User: The target is an OmpR/PhoB-type domain-containing protein from unclassified Chloroflexota.

Target sequence: MSGAAPPGPPSVNESDMIRAGDLLIDRERYLVTVHGRPVRLTFMEFNALWYIVEQSGRVVTYDALAQALWGKPVPHARRRLAVIISRIRSKLGEAADIIDTVTRVGYRLAPLLAD

Starting minibinder: SEEEEEELEEIEEELEADEDEELTEEELDEIAKRLYRAMRRIFRRSGARSSRLEAAFQRAFTSEMSDLEESGASSEEYRRAFLFFIRLLKRILR

Predicted complex (target, then binder):
């Protein structure tokens, strides 16, 4: 891992596009492609995937992801996150392993894709 | 800017023109994406006067969208929420 900084306040130099192996994420267009094929994600699914990929393989705890998505405590946060991640995985198809689950801790970009 | 204001007005007109029609999940999702993208552009073009203000807006918007989804909100409730955020962004532009 290249030691990318954790997400924080917006800055003038932040990228709106991330490439991780065959995964391309364009935040400006809300576009995700895997092996060049478009993958349609909902608003919340995209934001979750973006936050995870932006952490470059660091484990994103359930609390951290919930804070990034909702900005406040929500009921059943882990269950709601699991539903979102499951939907992302279903839509990624063969590329579902891009998101690695760290049991009882959270989620991360699969270590092979983290640079 | 003039481009972002035009996009906000276009979204507003679409929401008001079809007020009696049900919005599909796909339509709601596309509107949310368009509005959020416009928000990011507005804050960037205004020189990002306060990254704190942009972050607060982002959290309020995503929190509201999440609450509406969890509650099974009606199309009317979604329209009301979208129009609220559109008006707020238009005030920032002025």
């Amino acid at each position: 891992m290249s030691g990318a900084a954790p997400p924080g306040p917006p800055s003038v130099n932040e990228s709106d596009m991330i490439r991780a192996g065959d995964l391309l994420i364009d935040r400006e267009r809300y576009l995700v492609t895997v092996h060049g094929r478009p993958v349609r994600l909902t608003f919340m699914e995209f934001n979750a995937l973006w936050y995870i990929v932006e952490q470059s393989g660091r484990v994103v705890t359930y609390d951290a992801l919930a804070q990034a998505l909702w900005g406040k405590p929500v009921p059943h946060a882990r269950r709601r996150l699991a539903v979102i991640i499951s939907r992302i995985r279903s839509k990624l198809g063969e590329a579902a392993d891009i998101i690695d689950t760290v049991t009882r801790v959270g989620y991360r970009l699969a270590p092979l894709l983290a640079d | 800017s003039e481009e972002e204001e035009e996009e906000l007005e276009e979204i507003e007109e679409e929401l008001e023109a079809d007020e009696d029609e049900e919005l599909t999940e796909e339509e709601l999702d596309e509107i949310a994406k368009r509005l959020y993208r416009a928000m990011r552009r507005i804050f960037r073009r205004s020189g990002a006067r306060s990254s704190r203000l942009e972050a607060a807006f982002q959290r309020a918007f995503t929190s509201e969208m999440s609450d509406l989804e969890e509650s099974g909100a009606s199309s009317e409730e979604y329209r009301r929420a979208f129009l609220f955020f559109i008006r707020l962004l238009k005030r920032i532009l002025r």

Reply: All structures and binding changes here are computed, not measured.

User: The first variant has glutamate in place of binder Asp29, which rests against target Thr42 and hydrogen-bonds to Phe43's backbone. Is it a weaker or stronger partner?

Reply: Weaker, by prediction, so the starting design remains the current lead. No reliable bound structure emerges. The longer side chain may overshoot the backbone that aspartate reaches.

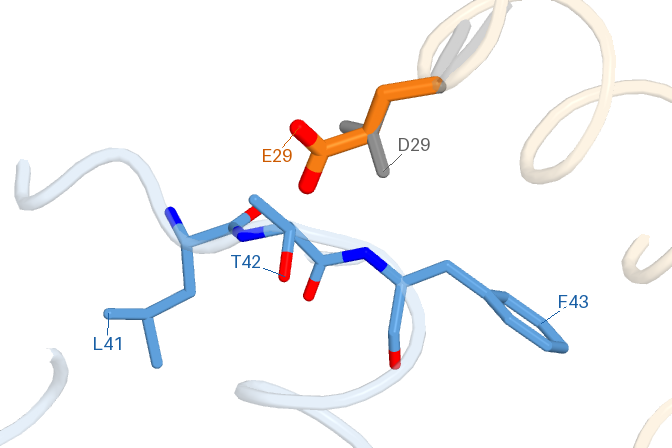
Glutamate (new, orange) in place of binder Asp29 (old, gray), overlaid on the earlier pose beside target Leu41, Thr42 and Phe43 (blue). Throughout, dashed lines are the polar contacts of just the one model drawn; the text counts only contacts that most of the models share.

User: Binder Glu54 has no lasting contact, Met65 grazes target Phe43, and binder Glu70 salt-bridges target Arg80. Should I worry about arginine, isoleucine and leucine in their respective places?

Reply: No, predicted binding improves, making this the current lead. Ile65 settles against target Phe43, Leu70 meets target Trp70 and Arg80, and Arg54 stays unengaged. Binder Glu69 also gains a hydrogen bond to target Thr42. Better nonpolar packing may outweigh the lost salt bridge, but no mutation can be credited alone.

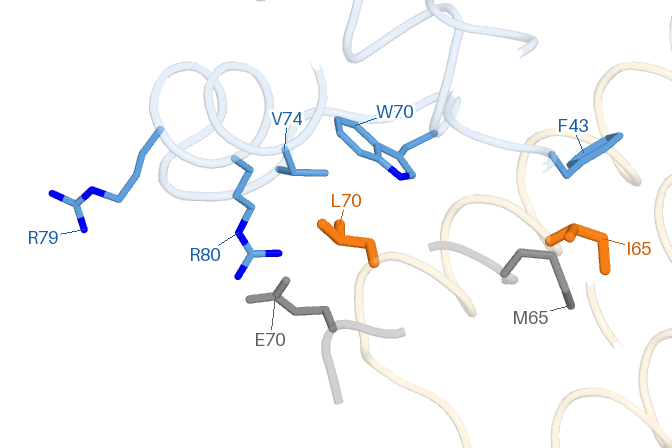
Leucine and isoleucine in place of binder Glu70 and Met65, with target Phe43, Trp70 and Arg80.

User: What follows from tyrosine in place of binder Glu30, which salt-bridges target Arg40?

Reply: Decline, predicted to be large. The complex cannot be modelled with confidence; perhaps the bulky ring fits poorly here.

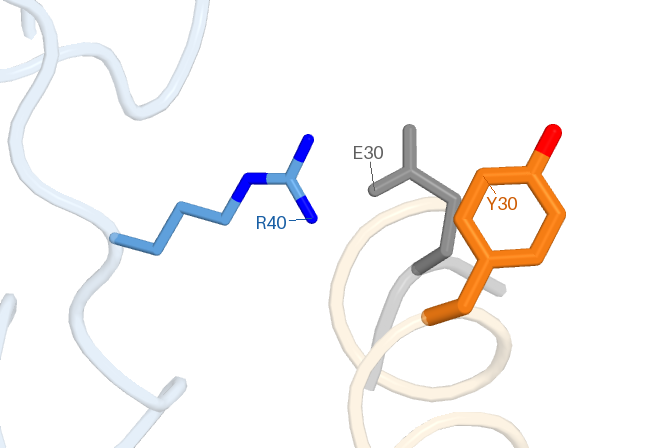
Tyrosine in place of binder Glu30, with target Arg40.

User: Binder Ser63 touches target Trp70. Does asparagine in its place make a weaker or stronger partner?

Reply: Much weaker, the prediction suggests, with no dependable binding arrangement. Space beside Trp70 may be too tight for the larger amide.

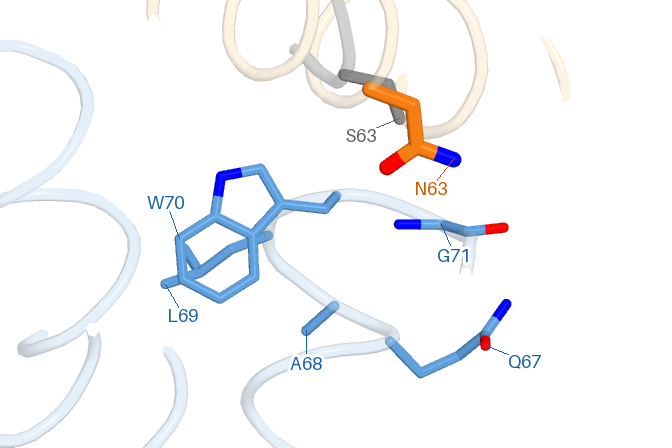
Asparagine in place of binder Ser63, with target Leu69, Trp70 and Gly71.

User: Binder Glu69 hydrogen-bonds to target Thr42 and the backbone of Met44. I'm worried proline in its place might wreck binding. Should I be?

Reply: Yes, binding is predicted to worsen sharply, and the binder's placement becomes uncertain. Proline cannot make those side-chain bonds and probably distorts the binder's third helix.

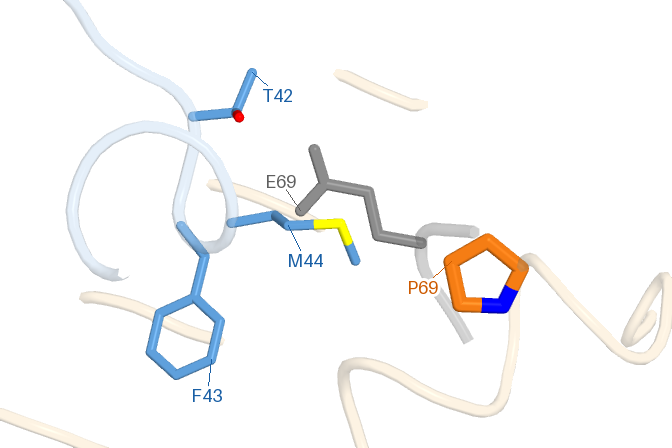
Proline in place of binder Glu69, with target Thr42, Phe43 and Met44.

User: Take proline, leucine and methionine in place of binder Glu30, Tyr36 and Phe61. Glu30 pairs with target Arg40, both rings contact target Phe43, and Tyr36 also meets target Tyr30. Your verdict?

Reply: Decline, and a steep predicted one, leaving no trustworthy complex. Proline in the second helix or lost aromatic packing could be responsible.

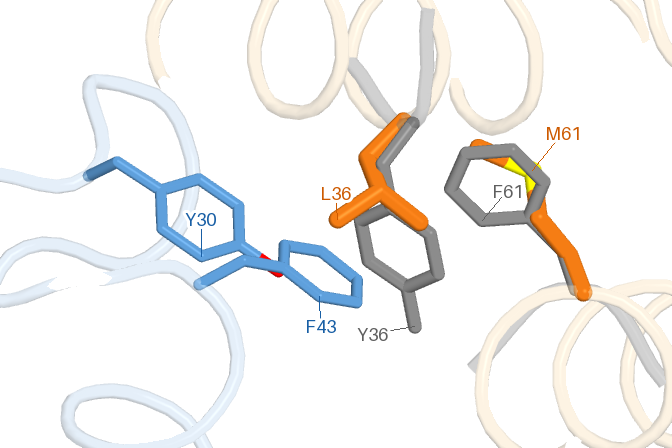
Leucine and methionine in place of binder Tyr36 and Phe61, overlaid on the earlier pose beside target Tyr30 and Phe43.

User: What about tyrosine in place of binder Glu69, the partner of target Thr42 and Met44: weaker or stronger?

Reply: Far weaker, as computed, with no convincing docked structure. A large ring probably cannot reproduce the carboxylate's hydrogen bonds at the start of the target helix.

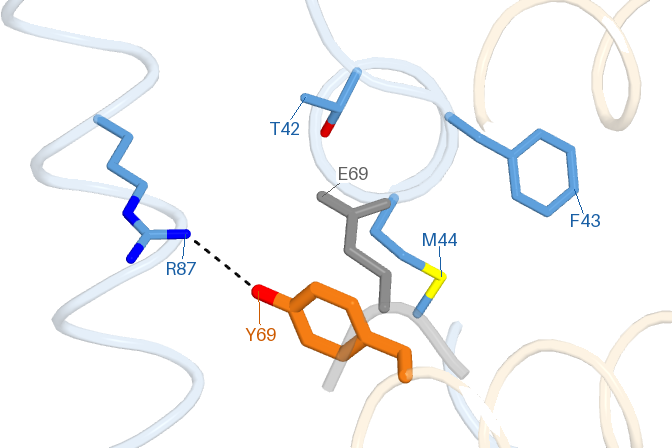
Tyrosine in place of binder Glu69, with target Thr42, Met44 and Arg87.

User: Serine in place of binder Glu30 gives up the salt bridge to target Arg40. Should that worry me?

Reply: No, predicted binding is about the same, and the current lead keeps Glu30. Serine makes no persistent contact, so the bridge seems dispensable, and tyrosine's problem probably lies in its own side chain.

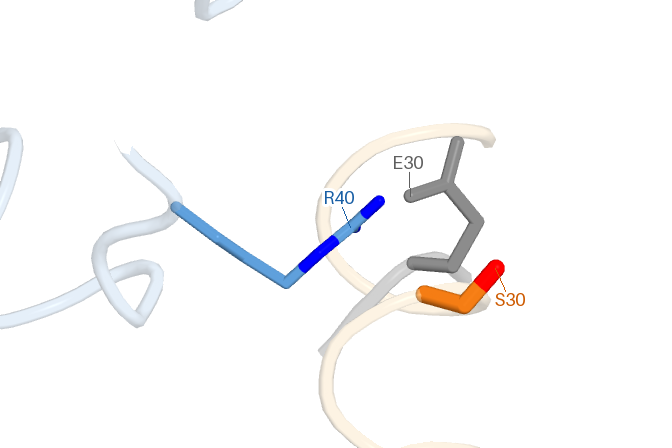
Serine in place of binder Glu30, with target Arg40.

User: Consider leucine, arginine and proline in place of binder Ala32, Lys33 and Glu69. Ala32 touches target Phe43; Lys33 meets target Tyr30, Thr42, Phe43 and the Leu41 backbone; Glu69 bonds to target Thr42 and Met44. One word?

Reply: Decline, predicted to be severe, with no reliable complex. Pro69 does comparable damage alone, so this says little about the other mutations.

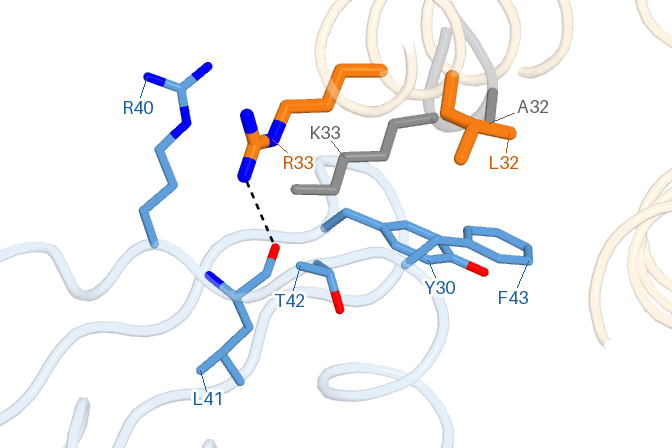
Arginine and leucine in place of binder Lys33 and Ala32, with target Tyr30, Leu41 and Phe43.

User: Binder Arg40 salt-bridges target Asp16, while binder Phe61 and Ile65 press against target Phe43. With alanine, leucine and tyrosine in their respective places, is binding weaker or stronger?

Reply: Far weaker, according to the prediction, and the binding mode is unresolved. Disturbed packing around Phe43 and the lost charge pair are both plausible causes.

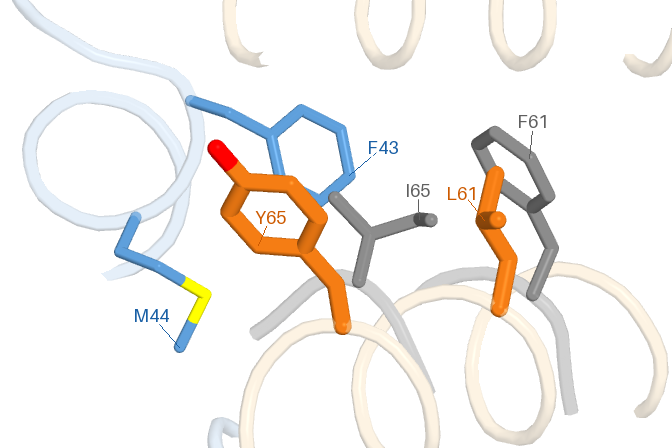
Tyrosine and leucine in place of binder Ile65 and Phe61, with target Phe43 and Met44.

User: Could alanine in place of binder Ser63, against target Trp70, wreck binding?

Reply: No, it is expected to enhance it, and Ala63 joins the current lead. It still touches Trp70. Given the asparagine result, this spot seems to favor something small and nonpolar, and alanine may also steady the helix.

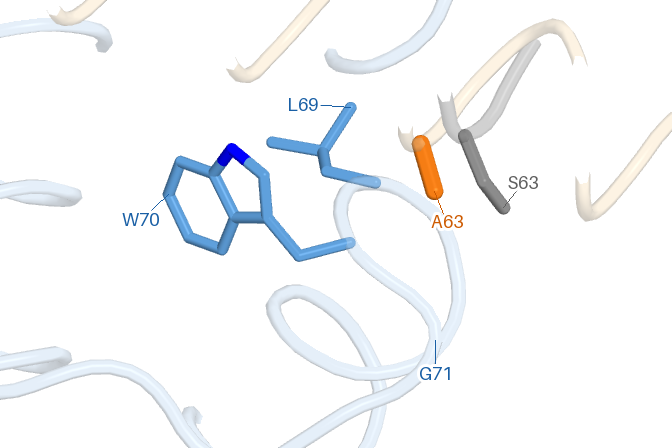
Alanine in place of binder Ser63, with target Leu69, Trp70 and Gly71.

User: Binder Asp67 salt-bridges target Lys72. Describe the effect of glutamine in its place.

Reply: Improvement, as modelled, so Gln67 is carried forward. It lies against target Trp70 and Lys72, hydrogen-bonding to the former's backbone and to the lysine. The longer, neutral amide apparently reaches more of this surface.

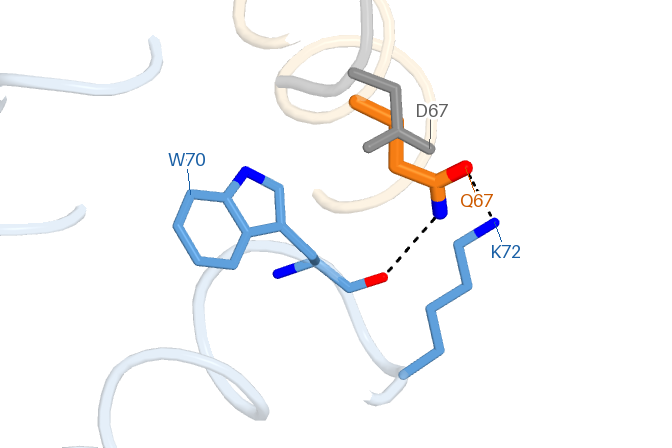
Glutamine in place of binder Asp67, with target Trp70 and Lys72.

User: Binder Arg40 pairs with target Asp16 but sits near the similarly charged target Arg27. Is a variant with isoleucine in its place weaker or stronger?

Reply: Weaker, by prediction, so arginine stays. Isoleucine finds no stable contact, suggesting that the salt bridge is worth more than relief from the repulsion.

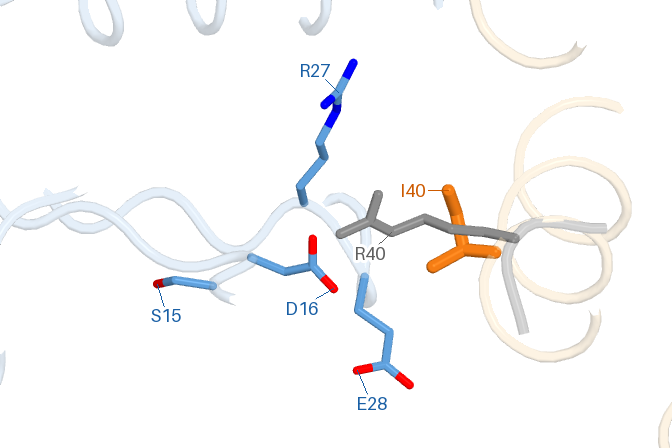
Isoleucine in place of binder Arg40, with target Asp16, Arg27 and Glu28.

User: I'm uneasy about isoleucine in place of binder Thr62, which contacts target Phe43. Should I be?

Reply: No, computed binding strengthens, and this becomes the current lead. Ile62 keeps the Phe43 contact and also reaches target Asn47, probably filling the space beside the ring more fully.

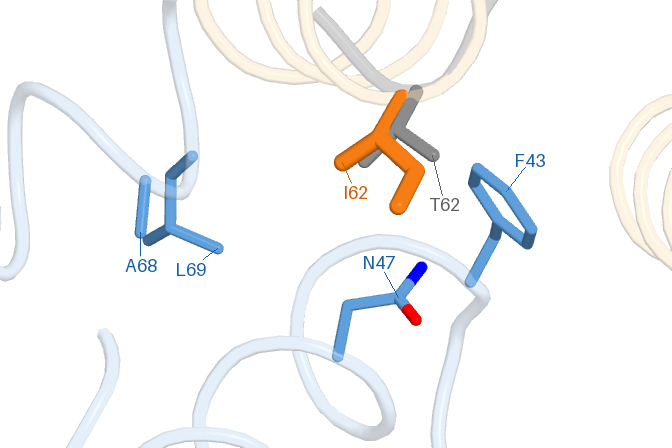
Isoleucine in place of binder Thr62, with target Phe43 and Asn47.

User: What is the consequence of glutamine in place of binder Arg41, which salt-bridges target Glu28?

Reply: None, or nearly none, is predicted, and Arg41 stays. Glutamine hydrogen-bonds to Glu28, which may compensate for the lost charge pair.

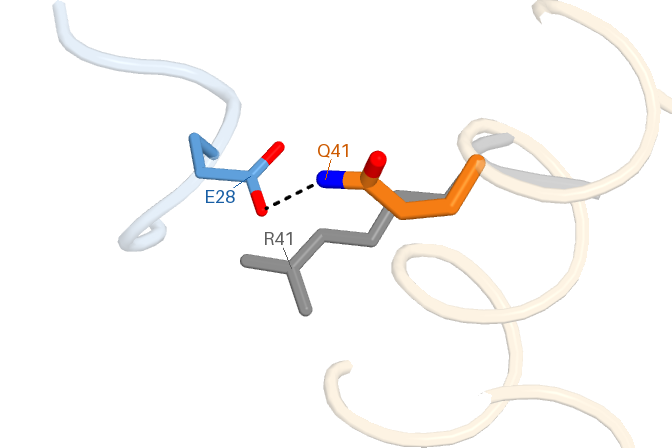
Glutamine in place of binder Arg41, with target Glu28.

User: Binder Asp29 still meets target Thr42 and the Phe43 backbone. Weaker or stronger with leucine in its place?

Reply: Weaker, the prediction indicates. Leucine touches target Tyr30 and Phe43 but cannot make the backbone hydrogen bond, and binder Lys33 and Tyr36 lose contact with Phe43. Since glutamate also fares worse, both aspartate's length and its polarity seem to matter.

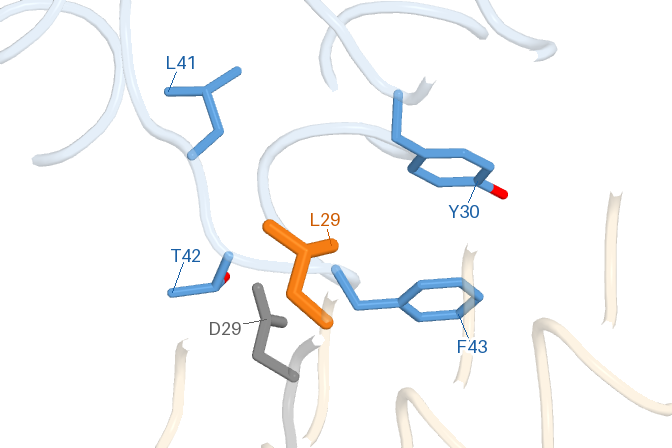
Leucine in place of binder Asp29, with target Tyr30, Thr42 and Phe43.

User: Now take valine, isoleucine and leucine in place of binder Arg37, Arg40 and Ser46. Arg37 touches target Glu28, Arg40 salt-bridges target Asp16 and Glu28, and Ser46 has no regular partner. Should I fear for binding?

Reply: No, it is predicted to stay about level, leaving the current lead unchanged. Val37 meets target Tyr30, Ile40 lies against target Asp16, Arg27 and Glu28, and Leu46 remains unengaged. New packing may offset the lost salt bridges, though which companion mutation compensates for Ile40 is unclear.

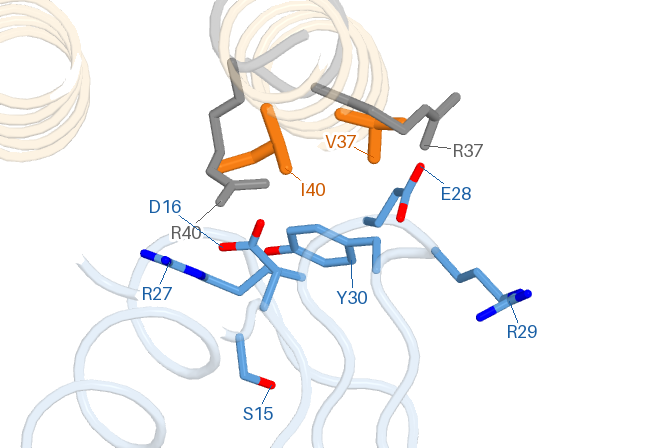
Isoleucine and valine in place of binder Arg40 and Arg37, with target Asp16, Arg27, Glu28 and Tyr30.

User: In the current lead, Glu69 still hydrogen-bonds to target Thr42 and Met44. A verdict on tyrosine in its place now?

Reply: Decline, again predicted to be large. Tyrosine touches Met44 but makes neither hydrogen bond, supporting the idea that those bonds anchor this position.

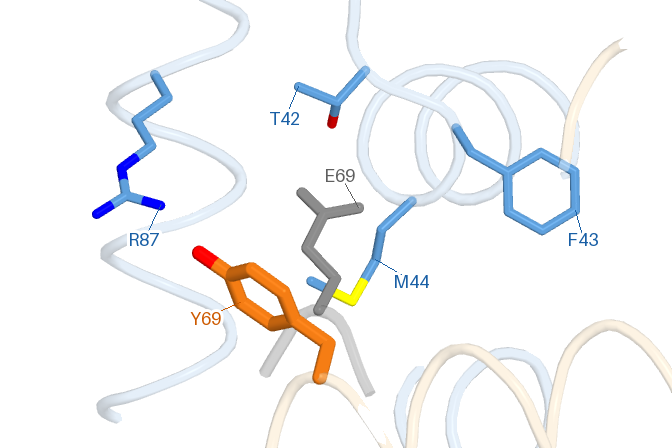
Tyrosine in place of binder Glu69, with target Thr42, Phe43, Met44 and Arg87.

User: Which design is best overall?

Reply: The one carrying Arg54, Ile62, Ala63, Ile65, Gln67 and Leu70, all in the third helix. It is predicted to bind far better than the start, with a confidently modelled interface.

Final sequence: SEEEEEELEEIEEELEADEDEELTEEELDEIAKRLYRAMRRIFRRSGARSSRLRAAFQRAFIAEISQLELSGASSEEYRRAFLFFIRLLKRILR

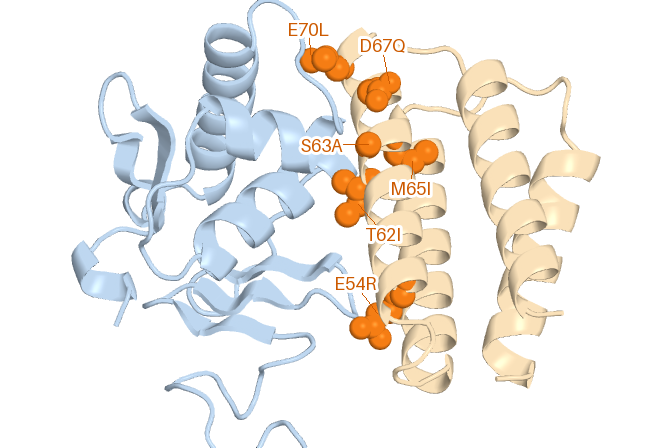
The final complex, with the target pale blue, the binder pale orange and the mutated side chains as orange spheres.

User: What does this target want from a binder?

Reply: The predictions favor nonpolar packing around the target's Phe43 and Trp70. Binder Ala32, Tyr36, Phe61, Ile62 and Ile65 surround the first, while Leu70, a small Ala63 and a hydrogen-bonding Gln67 meet the second.

They also favor well-placed polar groups on the target's backbone: binder Asp29 to Phe43, Glu69 to Met44, and Lys33, never mutated alone, to Leu41. Binder Arg40 suits the target's acidic Asp16 and Glu28, although compensation appears possible, whereas the charges at binder positions 30 and 41 seem optional.

They argue against proline in the contacting helices, bulky rings at binder positions 30 and 69, a larger side chain at 63, and giving up the carboxylate hydrogen bonds at 29 and 69.